The target was a DUF6950 domain-containing protein from Caulobacter, possibly a single domain of it. Its binding site was mostly loop, with some helix and strand, and the binder was an antibody Fv with heavy (HC) and light (LC) variable domains.

Target: MIHPLDLRVQVAEATRAAFEGHAFAWGHYDCVRLAAFAALGMGYAPRLLRGGFYRTALGARRAIRRTGFASLEAAIDDLGLPRLGWAYALPSDIVALPSGEDWPALGVVMDQNHVLAFSNVDGLCRIARPAPSDIKILWSAPPCLKQP

Starting Fv: VH: QVQLQQSDAELVKPGASVKISCKASGYTSKVLIIHWVKQKPEQGLEWIGYIDIEYGLTKYNEKFKGKATLTADKSSSTAYMQLNSLTSEDSAVYFCKMVPESYWGQGTTLTVSS VL: DIVMTQSQKFMSTSLGNRVSVTCKASQNINSYLAWFQQKPGQSPKTLIYSATTRHSGVPDRFTGSGSGTDFTLTINNVQSEDLAEYFCQQSASIPLTFGGGTKLEIK

Predicted starting complex, target first:
């Protein structure tokens, strides 16, 4: 039986391996795919992924609307992850970050000081050390019991 | 019915140690974090630290490192705080509080008297 | 450390009035703020979390507002049972810190 914290670390490392260094690409390497990868690793089934195929920002917005969620935040809430303050961050938690757009950017917690997210500077998925003010929402992602 | 039940008041001598318990029941969240908070008479609230029951993971206010030790028994959903090398400055009411559901225990009064 | 300041330590009001308790953070904490009520001789009770969300069972006459650094707890139609001390707390950064409290008296 894997310890729940060991699972969180394992998923965070797998997420880093899958995404770090990749350039942002709608529908392939984007913040939705990043967050969903971590959520899937922790045993959740993100309904956000049911929005279909897209390759553009407009397509991504349409895909989110096709899921029926009013916002990206609501789609993450649908996983049943409690929102906590940044002070509670653990590996594989999901965060909402400033994006300069109507929709937040999403990141995945690597440890209590670092997140994996797509950089606004060069579009690469990188480890960053955000200020607490940069973390708009923290969703705690404990190991999920098997769900249909 | 969510409840945090703390252990009874303690009267102890300086230099001793005490272990205060906080048992959680009735909660539904998969996440259970227990905070410990100190309140001296006519003073504000001071955060000591927290423990995540599932992981045994702790975070401390630097002021209380070495003074407080947080542990947990996952099977009974009980958190413990041990306070060491007690002095009169440790006399206070100590509360536990759960997260994310944000319910408080009834408090445990600690009196350190020579 | 993030300092939480409640500039008014004491407030006095009458039944049915509206009162506002303020809390200021020394840096931007987004909405990582909770409000607690502590009646004399009792443990704290959670009123508001995430700056604006009422905790279960809290009357709708209690409202939280603000984000960033400036936060307000508003009590409409003050009742006699609202005699208490009110604290804010941030959860953006360790150590978690509380405001100094505001004692509300009912005339």
């Amino acid at each position: 039986m894997i310890h729940p914290l060991d699972l969180r670390v394992q998923v965070a490392e797998a997420t880093r391996a899958a995404f770090e260094g990749h350039a942002f690409a709608w529908g392939h390497y984007d913040c939705v795919r990043l967050a969903a990868f971590a959520a899937l690793g922790m045993g959740y089934a993100p309904r956000l992924l049911r929005g279909g195929f897209y390759r553009t920002a407009l397509g991504a917005r349409r895909a989110i609307r096709r899921t029926g969620f009013a916002s990206l935040e609501a789609a993450i809430d649908d996983l049943g992850l409690p929102r906590l303050g940044w002070a509670y961050a653990l590996p594989s938690d999901i965060v909402a970050l400033p994006s300069g757009e109507d929709w937040p950017a999403l990141g995945v917690v690597m440890d209590q000081n670092h997140v994996l997210a797509f950089s606004n500077v060069d579009g690469l998925c990188r480890i960053a050390r955000p200020a607490p003010s940069d973390i708009k929402i923290l969703w705690s992602a404990p190991p999920c019991l098997k769900q249909p | 019915q969510v409840q945090l039940q703390q252990s009874d008041a303690e009267l102890v001598k300086p230099g001793a140690s005490v272990k205060i318990s906080c048992k959680a029941s009735g909660y539904t969240s998969k996440v259970l974090i227990i905070h410990w908070v100190k309140q001296k008479p006519e003073q504000g609230l001071e955060w000591i630290g927290y423990i995540d029951i599932e992981y045994g993971l702790t975070k401390y206010n630097e002021k209380f490192k070495g003074k407080a030790t947080l542990t947990a028994d996952k099977s009974s959903s009980t958190a413990y705080m041990q306070l060491n090398s007690l002095t009169s400055e440790d006399s206070a009411v100590y509360f536990c509080k759960m997260v994310p559901e944000s319910y408080w225990g009834q408090g445990t009064t600690l009196t350190v008297s020579s | 450390d993030i300092v939480m300041t409640q500039s008014q330590k004491f407030m006095s009001t009458s039944l049915g009035n509206r009162v506002s308790v303020t809390c200021k953070a020394s840096q931007n904490i987004n909405s990582y703020l909770a409000w607690f009520q502590q009646k004399p001789g009792q443990s704290p009770k959670t009123l508001i979390y995430s700056a604006t969300t009422r905790h279960s069972g809290v009357p709708d006459r209690f409202t939280g507002s603000g984000s960033g650094t400036d936060f307000t707890l508003t009590i409409n139609n003050v009742q006699s049972e609202d005699l208490a001390e009110y604290f804010c707390q941030q959860s953006a950064s360790i150590p978690l810190t509380f405001g100094g409290g505001t004692k509300l008296e009912i005339k």

The site centred on target Gly85 to Tyr88, flanked by Pro4, Leu5, Leu90, Pro82, Pro142 and the stretch from Pro132 to Lys136. Numbering is sequential along each chain, and residues without HC or LC are the target's. All structures and outcomes here were predicted by a model, and none was measured.

## Mutant 1

HC Tyr55 to Trp was combined with LC Tyr32 to Lys. HC Tyr55 had touched Pro4, Leu5 and Leu90 and hydrogen-bonded to Arg8, while LC Tyr32 lay against Gly85, Trp86 and Ile135, bonding to the last one's backbone. Predicted affinity was far lower than for the starting design, the first reference. No reliable binding mode emerged, leaving added bulk and added charge as unresolved suspects.

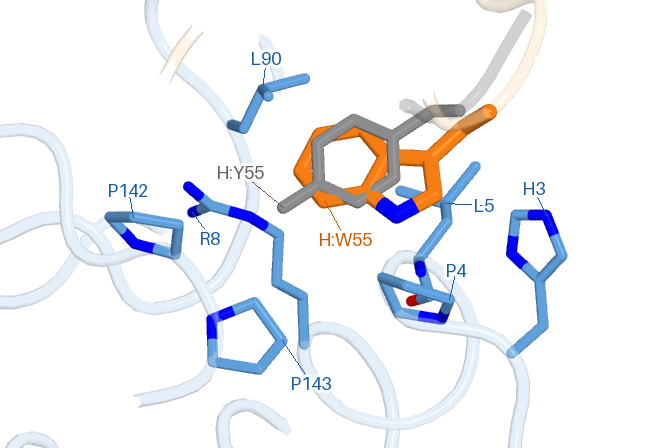
HC Tyr55 to Trp near Pro4, Leu5, Arg8 and Leu90, with the old side chain gray, the new one orange and target residues blue. Dashes in these pictures mark polar contacts in a single prediction; the text goes by what most predictions agree on, which may be fewer bonds.

## Mutant 2

The mutations were HC Asp52 to Phe and LC Asn30 to Gln. The aspartate had only grazed Leu90, and the asparagine had hydrogen-bonded to the backbones of Ser133 and Ile135. This mutant came out far ahead in the prediction and became the reference. HC Phe52 met Tyr88 and Leu90, while LC Gln30 kept the Ser133 bond, lost the other and reached Lys136. A ring plausibly suited that hydrophobic patch better than a carboxylate, though either mutation could have contributed.

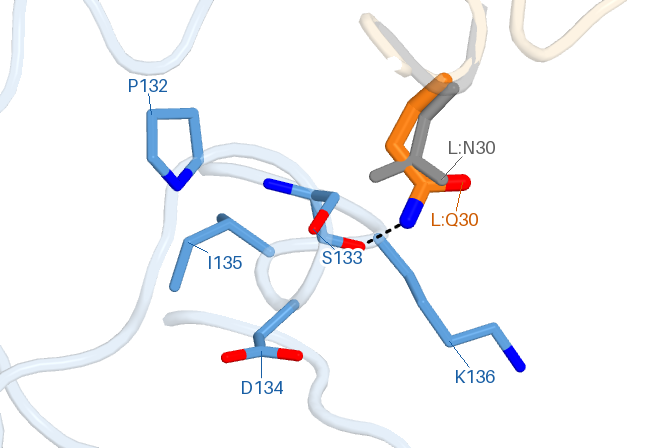
LC Asn30 to Gln beside Ser133, Ile135 and Lys136.

## Mutant 3

LC Ser91 to Phe altered a CDR-L3 residue that touched Tyr88 and formed backbone hydrogen bonds with Trp86 and Ala87. The predicted effect was strongly negative. The ring contacted Gly85 and Tyr88, but both bonds vanished, as did contacts from LC Tyr32 to Trp86 and LC Leu96 to Tyr88. Its bulk probably held the two backbones apart.

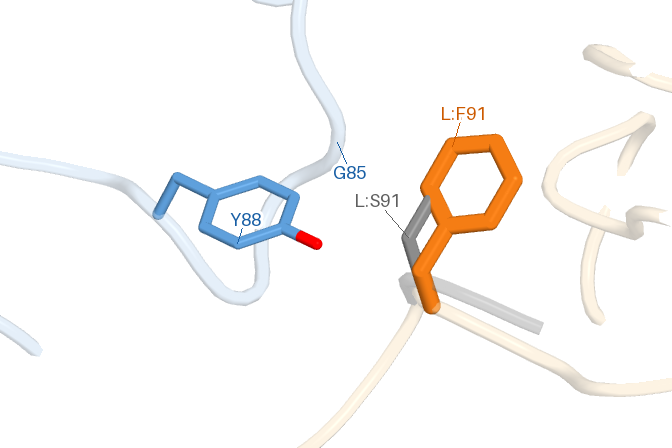
LC Ser91 to Phe with Gly85 and Tyr88.

## Mutant 4

HC Val31, which rested against Pro82 and Pro142 from CDR-H1, was changed to Tyr. The mutant was expected to be a much weaker binder. The model could not place it with confidence, perhaps because the space by the prolines was too small for tyrosine.

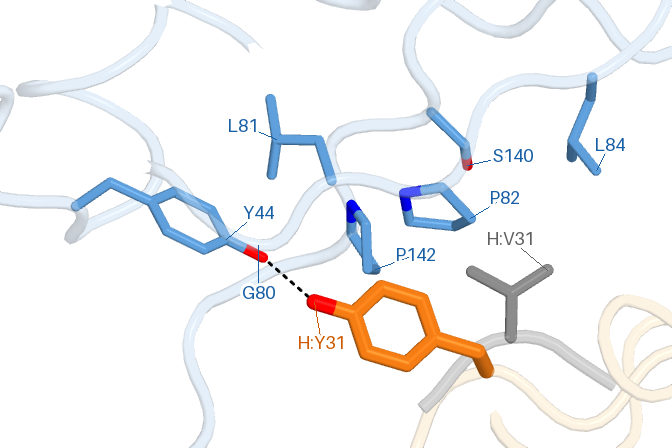
HC Val31 to Tyr near Pro82, Leu84 and Pro142.

## Mutant 5

HC Tyr55 to His accompanied LC Ile94 to Val. The tyrosine had contacted His3, Pro4, Leu5 and Leu90 and bonded to Arg8, whereas the isoleucine only brushed Ala87. The pair was superior by the score and became the reference. HC His55 retained only Leu5, which HC Leu57 now also reached, and LC Val94 remained marginal. The smaller ring may have let CDR-H2 settle differently, but the contacts did not clearly explain the gain.

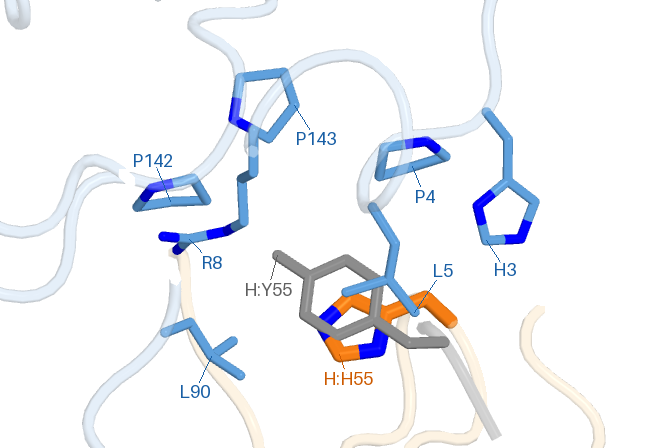
HC Tyr55 to His near His3, Pro4, Leu5, Arg8 and Leu90.

## Mutant 6

HC Lys30 to Pro and HC Val31 to Gly changed two neighbours that touched Pro142, the valine also touching Pro82. This mutant fell far behind in the prediction. HC Pro30 contacted Pro142 and Leu145, but HC Gly31 lost Pro82 and scarcely reached Pro142. Lost hydrophobic packing, an altered loop shape or both were likely responsible.

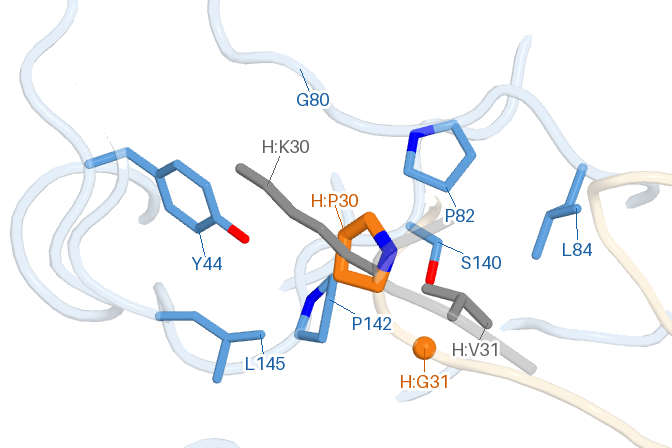
HC Lys30 to Pro and HC Val31 to Gly near Pro82, Pro142 and Leu145.

## Mutant 7

LC Tyr32 to Met replaced the ring that lay on Gly85 and Trp86 and hydrogen-bonded to the Ile135 backbone. Predicted affinity was higher, and this became the reference. Methionine kept both packing contacts without the bond. Elsewhere, LC Gln30 gained Ile135, HC Lys59 bonded to Gln112, and HC Pro100 lost Leu84. A flexible nonpolar chain may have allowed a better overall fit.

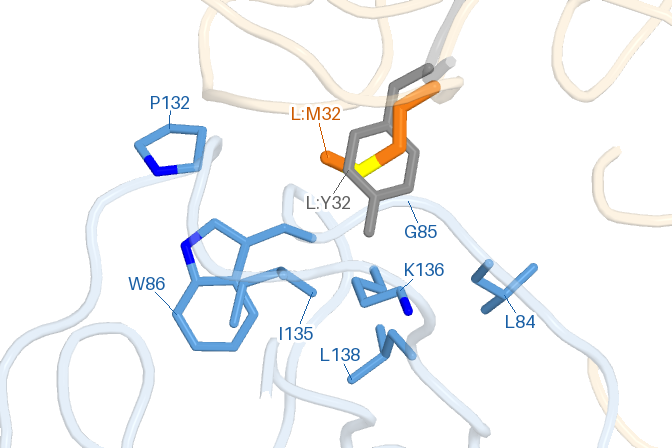
LC Tyr32 to Met near Gly85, Trp86 and Ile135.

## Mutant 8

HC Tyr50 and HC Leu57 were both changed to Phe. The former had packed against Tyr88 and bonded to the Ala87 backbone, and the latter had touched Leu5 and Leu90. Predicted affinity was essentially unchanged, so the reference stayed. HC Phe50 kept Tyr88 without the bond, and HC Phe57 added Gln112. Either both mutations mattered little or their effects cancelled.

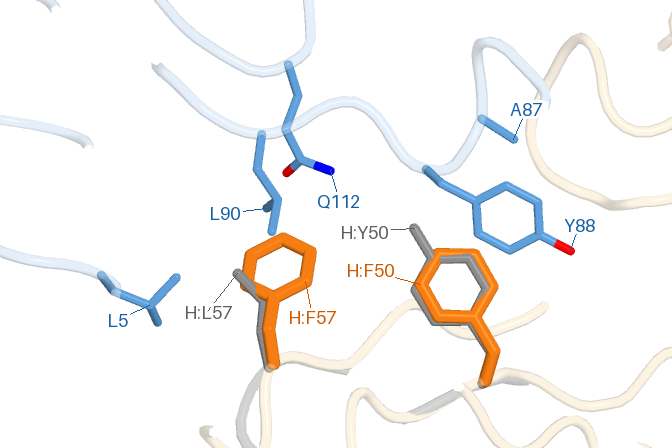
HC Leu57 to Phe and HC Tyr50 to Phe with Leu5, Ala87, Tyr88, Leu90 and Gln112.

## Mutant 9

HC Ser29 to Ala was paired with LC Ser93 to Gly. The HC serine had skimmed Pro82, and the LC serine Ala87 and Pro132. The mutant came out level in the prediction and was not kept. HC Ala29 made no lasting contact, LC Gly93 grazed Ala87, and LC Ala92 lost its backbone bond to Ala87. Neither serine appeared to contribute much.

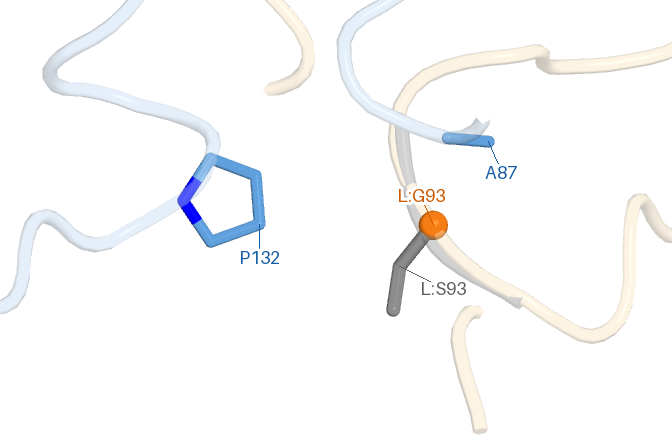
LC Ser93 to Gly near Ala87 and Pro132.

## Mutant 10

HC Tyr50 to Phe, at the residue contacting Ala87 and Tyr88, was now joined by HC His55 to Arg, at the one touching Leu5. The predicted effect was negative. The Ala87 bond disappeared again, and HC Arg55 reached Leu5 and Leu90 but sat close to Arg8. Since HC Phe50 had been tolerated in mutant 8, repulsion between the arginines was the likelier cause.

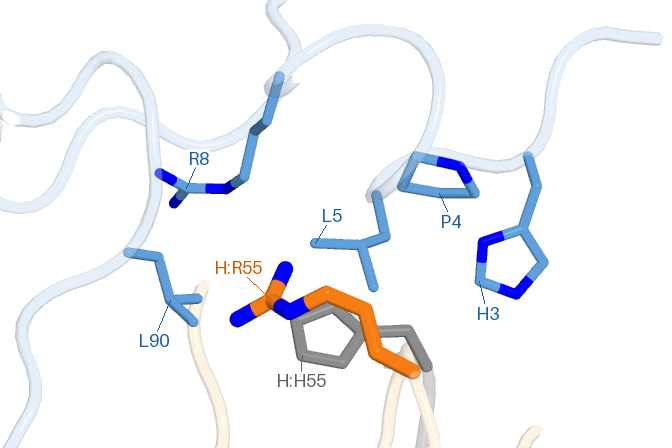
HC His55 to Arg near Leu5, Arg8 and Leu90.

## Mutant 11

HC Phe52 to Asp and HC His55 to Tyr restored two starting residues, replacing side chains that touched Leu90 and Leu5, respectively. The result was inferior by the score. HC Tyr55 recovered Pro4, Leu90 and the Arg8 bond, but HC Asp52 hardly reached Leu90, HC Leu57 lost it, and HC Glu54 lost Pro4. This supported Phe and His as a pair without separating their contributions.

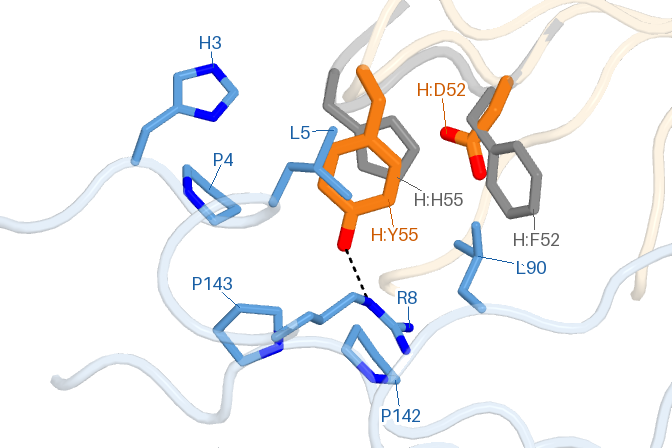
HC His55 to Tyr and HC Phe52 to Asp near Pro4, Leu5, Arg8 and Leu90.

## Mutant 12

HC Glu54 to Asp shortened a side chain that leaned on Pro4. The predicted effect was neutral, and glutamate was retained. Aspartate only just reached Pro4, while HC Lys59 gained packing against Gln112. The Pro4 contact was probably minor.

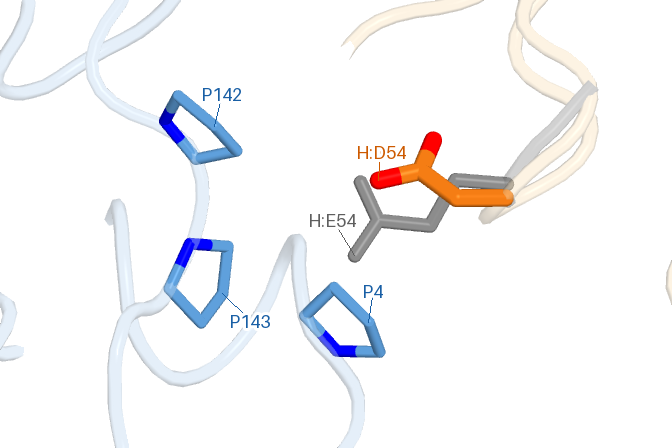
HC Glu54 to Asp near Pro4, Pro142 and Pro143.

## Mutant 13

LC Ser93, in glancing contact with Ala87 and Pro132, was changed to Ala. The mutant was expected to bind about as well as the reference, which stayed. Alanine made the same faint contacts, suggesting that the hydroxyl was dispensable.

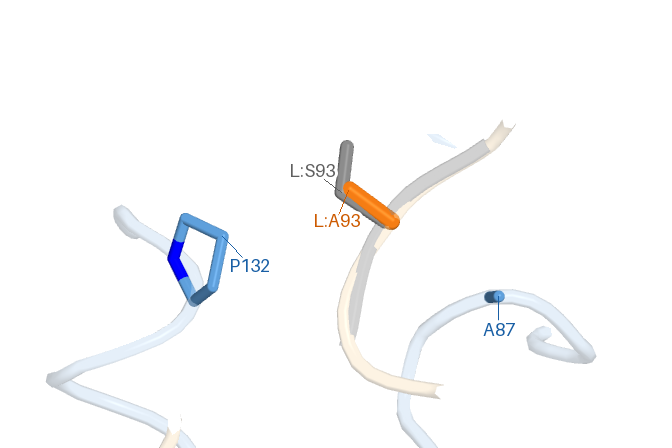
LC Ser93 to Ala beside Ala87 and Pro132.

## Mutant 14

HC Tyr50 to Trp came with LC Asn28 to His. The tyrosine had engaged Tyr88 and the Ala87 backbone, and the asparagine had touched Ser133. Predicted affinity was much lower. Both new residues kept their packing partners, but the Ala87 bond was gone. Mutant 8 had tolerated that loss, so indole bulk or the histidine may have been responsible, though the contacts did not show which.

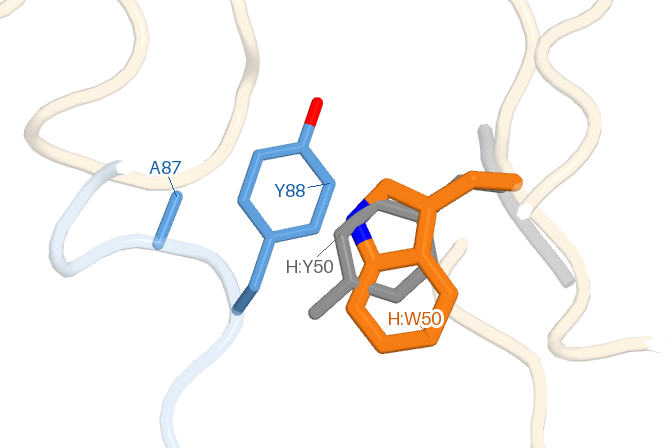
HC Tyr50 to Trp with Ala87 and Tyr88.

## Mutant 15

The mutations were HC Leu57 to Met and LC Ala92 to Trp. The leucine had touched Leu5 and Leu90, and the alanine had formed a backbone bond with Ala87. The mutant was expected to be a weaker binder. These contacts survived and LC Trp92 added Trp86, Pro132 and Ile135, but LC Gln30 lost its packing on Ser133. The indole may have crowded CDR-L1, although a cost from methionine could not be excluded.

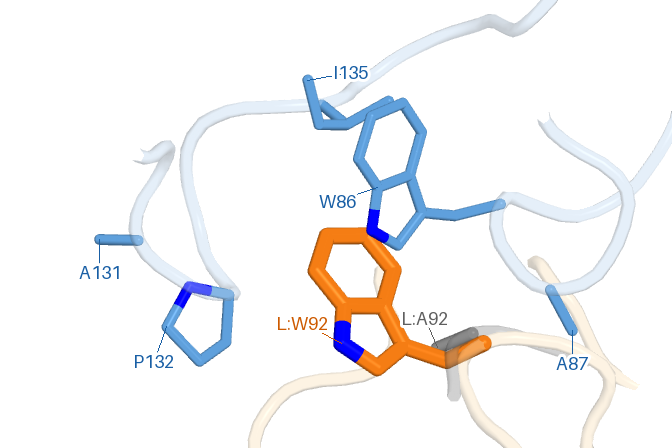
LC Ala92 to Trp near Trp86, Ala87, Pro132 and Ile135.

## The resulting design

Mutant 7 was the best overall, far ahead of the start in the prediction and with a confidently modelled interface. It carried HC Asp52 to Phe, HC Tyr55 to His, LC Asn30 to Gln, LC Tyr32 to Met and LC Ile94 to Val.

Final Fv: VH: QVQLQQSDAELVKPGASVKISCKASGYTSKVLIIHWVKQKPEQGLEWIGYIFIEHGLTKYNEKFKGKATLTADKSSSTAYMQLNSLTSEDSAVYFCKMVPESYWGQGTTLTVSS VL: DIVMTQSQKFMSTSLGNRVSVTCKASQNIQSMLAWFQQKPGQSPKTLIYSATTRHSGVPDRFTGSGSGTDFTLTINNVQSEDLAEYFCQQSASVPLTFGGGTKLEIK

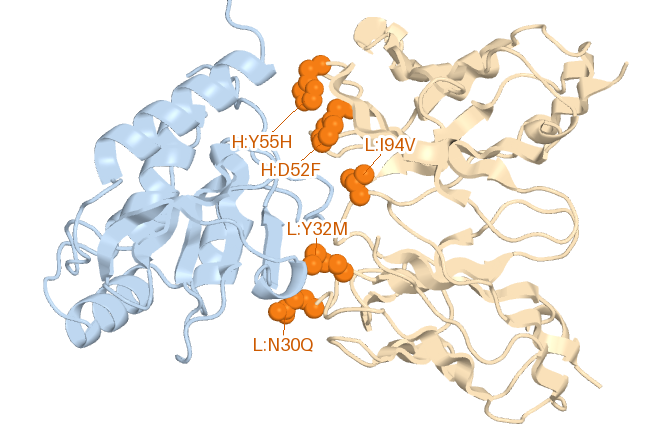
The final complex, with the target pale blue, the binder pale orange and side chains that differ from the start as orange spheres.

## What the predictions favored

The preferred designs surrounded Tyr88 with HC Ile33, His35, Tyr50 and Val99 and LC Leu96, while a small residue at LC 91 allowed backbone bonds to Trp86 and Ala87. The predictions favored a compact hydrophobic residue at HC 31 against Pro82 and Pro142, and flexible, nonpolar Met at LC 32 over Gly85 and Trp86. HC Phe52 and His55 were favored together, alongside a hydrophobic HC 57, on the Leu5 and Leu90 patch, with polar LC Gln30 at Ser133. HC 29, HC 54 and LC 93 tolerated the small substitutions tried.

The clearest things to avoid were large aromatics at HC 31 and LC 91. Combined mutants also cast suspicion on positive charge near Arg8, Lys at LC 32, Pro and Gly at HC 30 and 31, His at LC 28, and Trp at HC 50, HC 55 or LC 92. Overall, fit appeared to matter more to predicted affinity than extra contacts or any single side-chain hydrogen bond.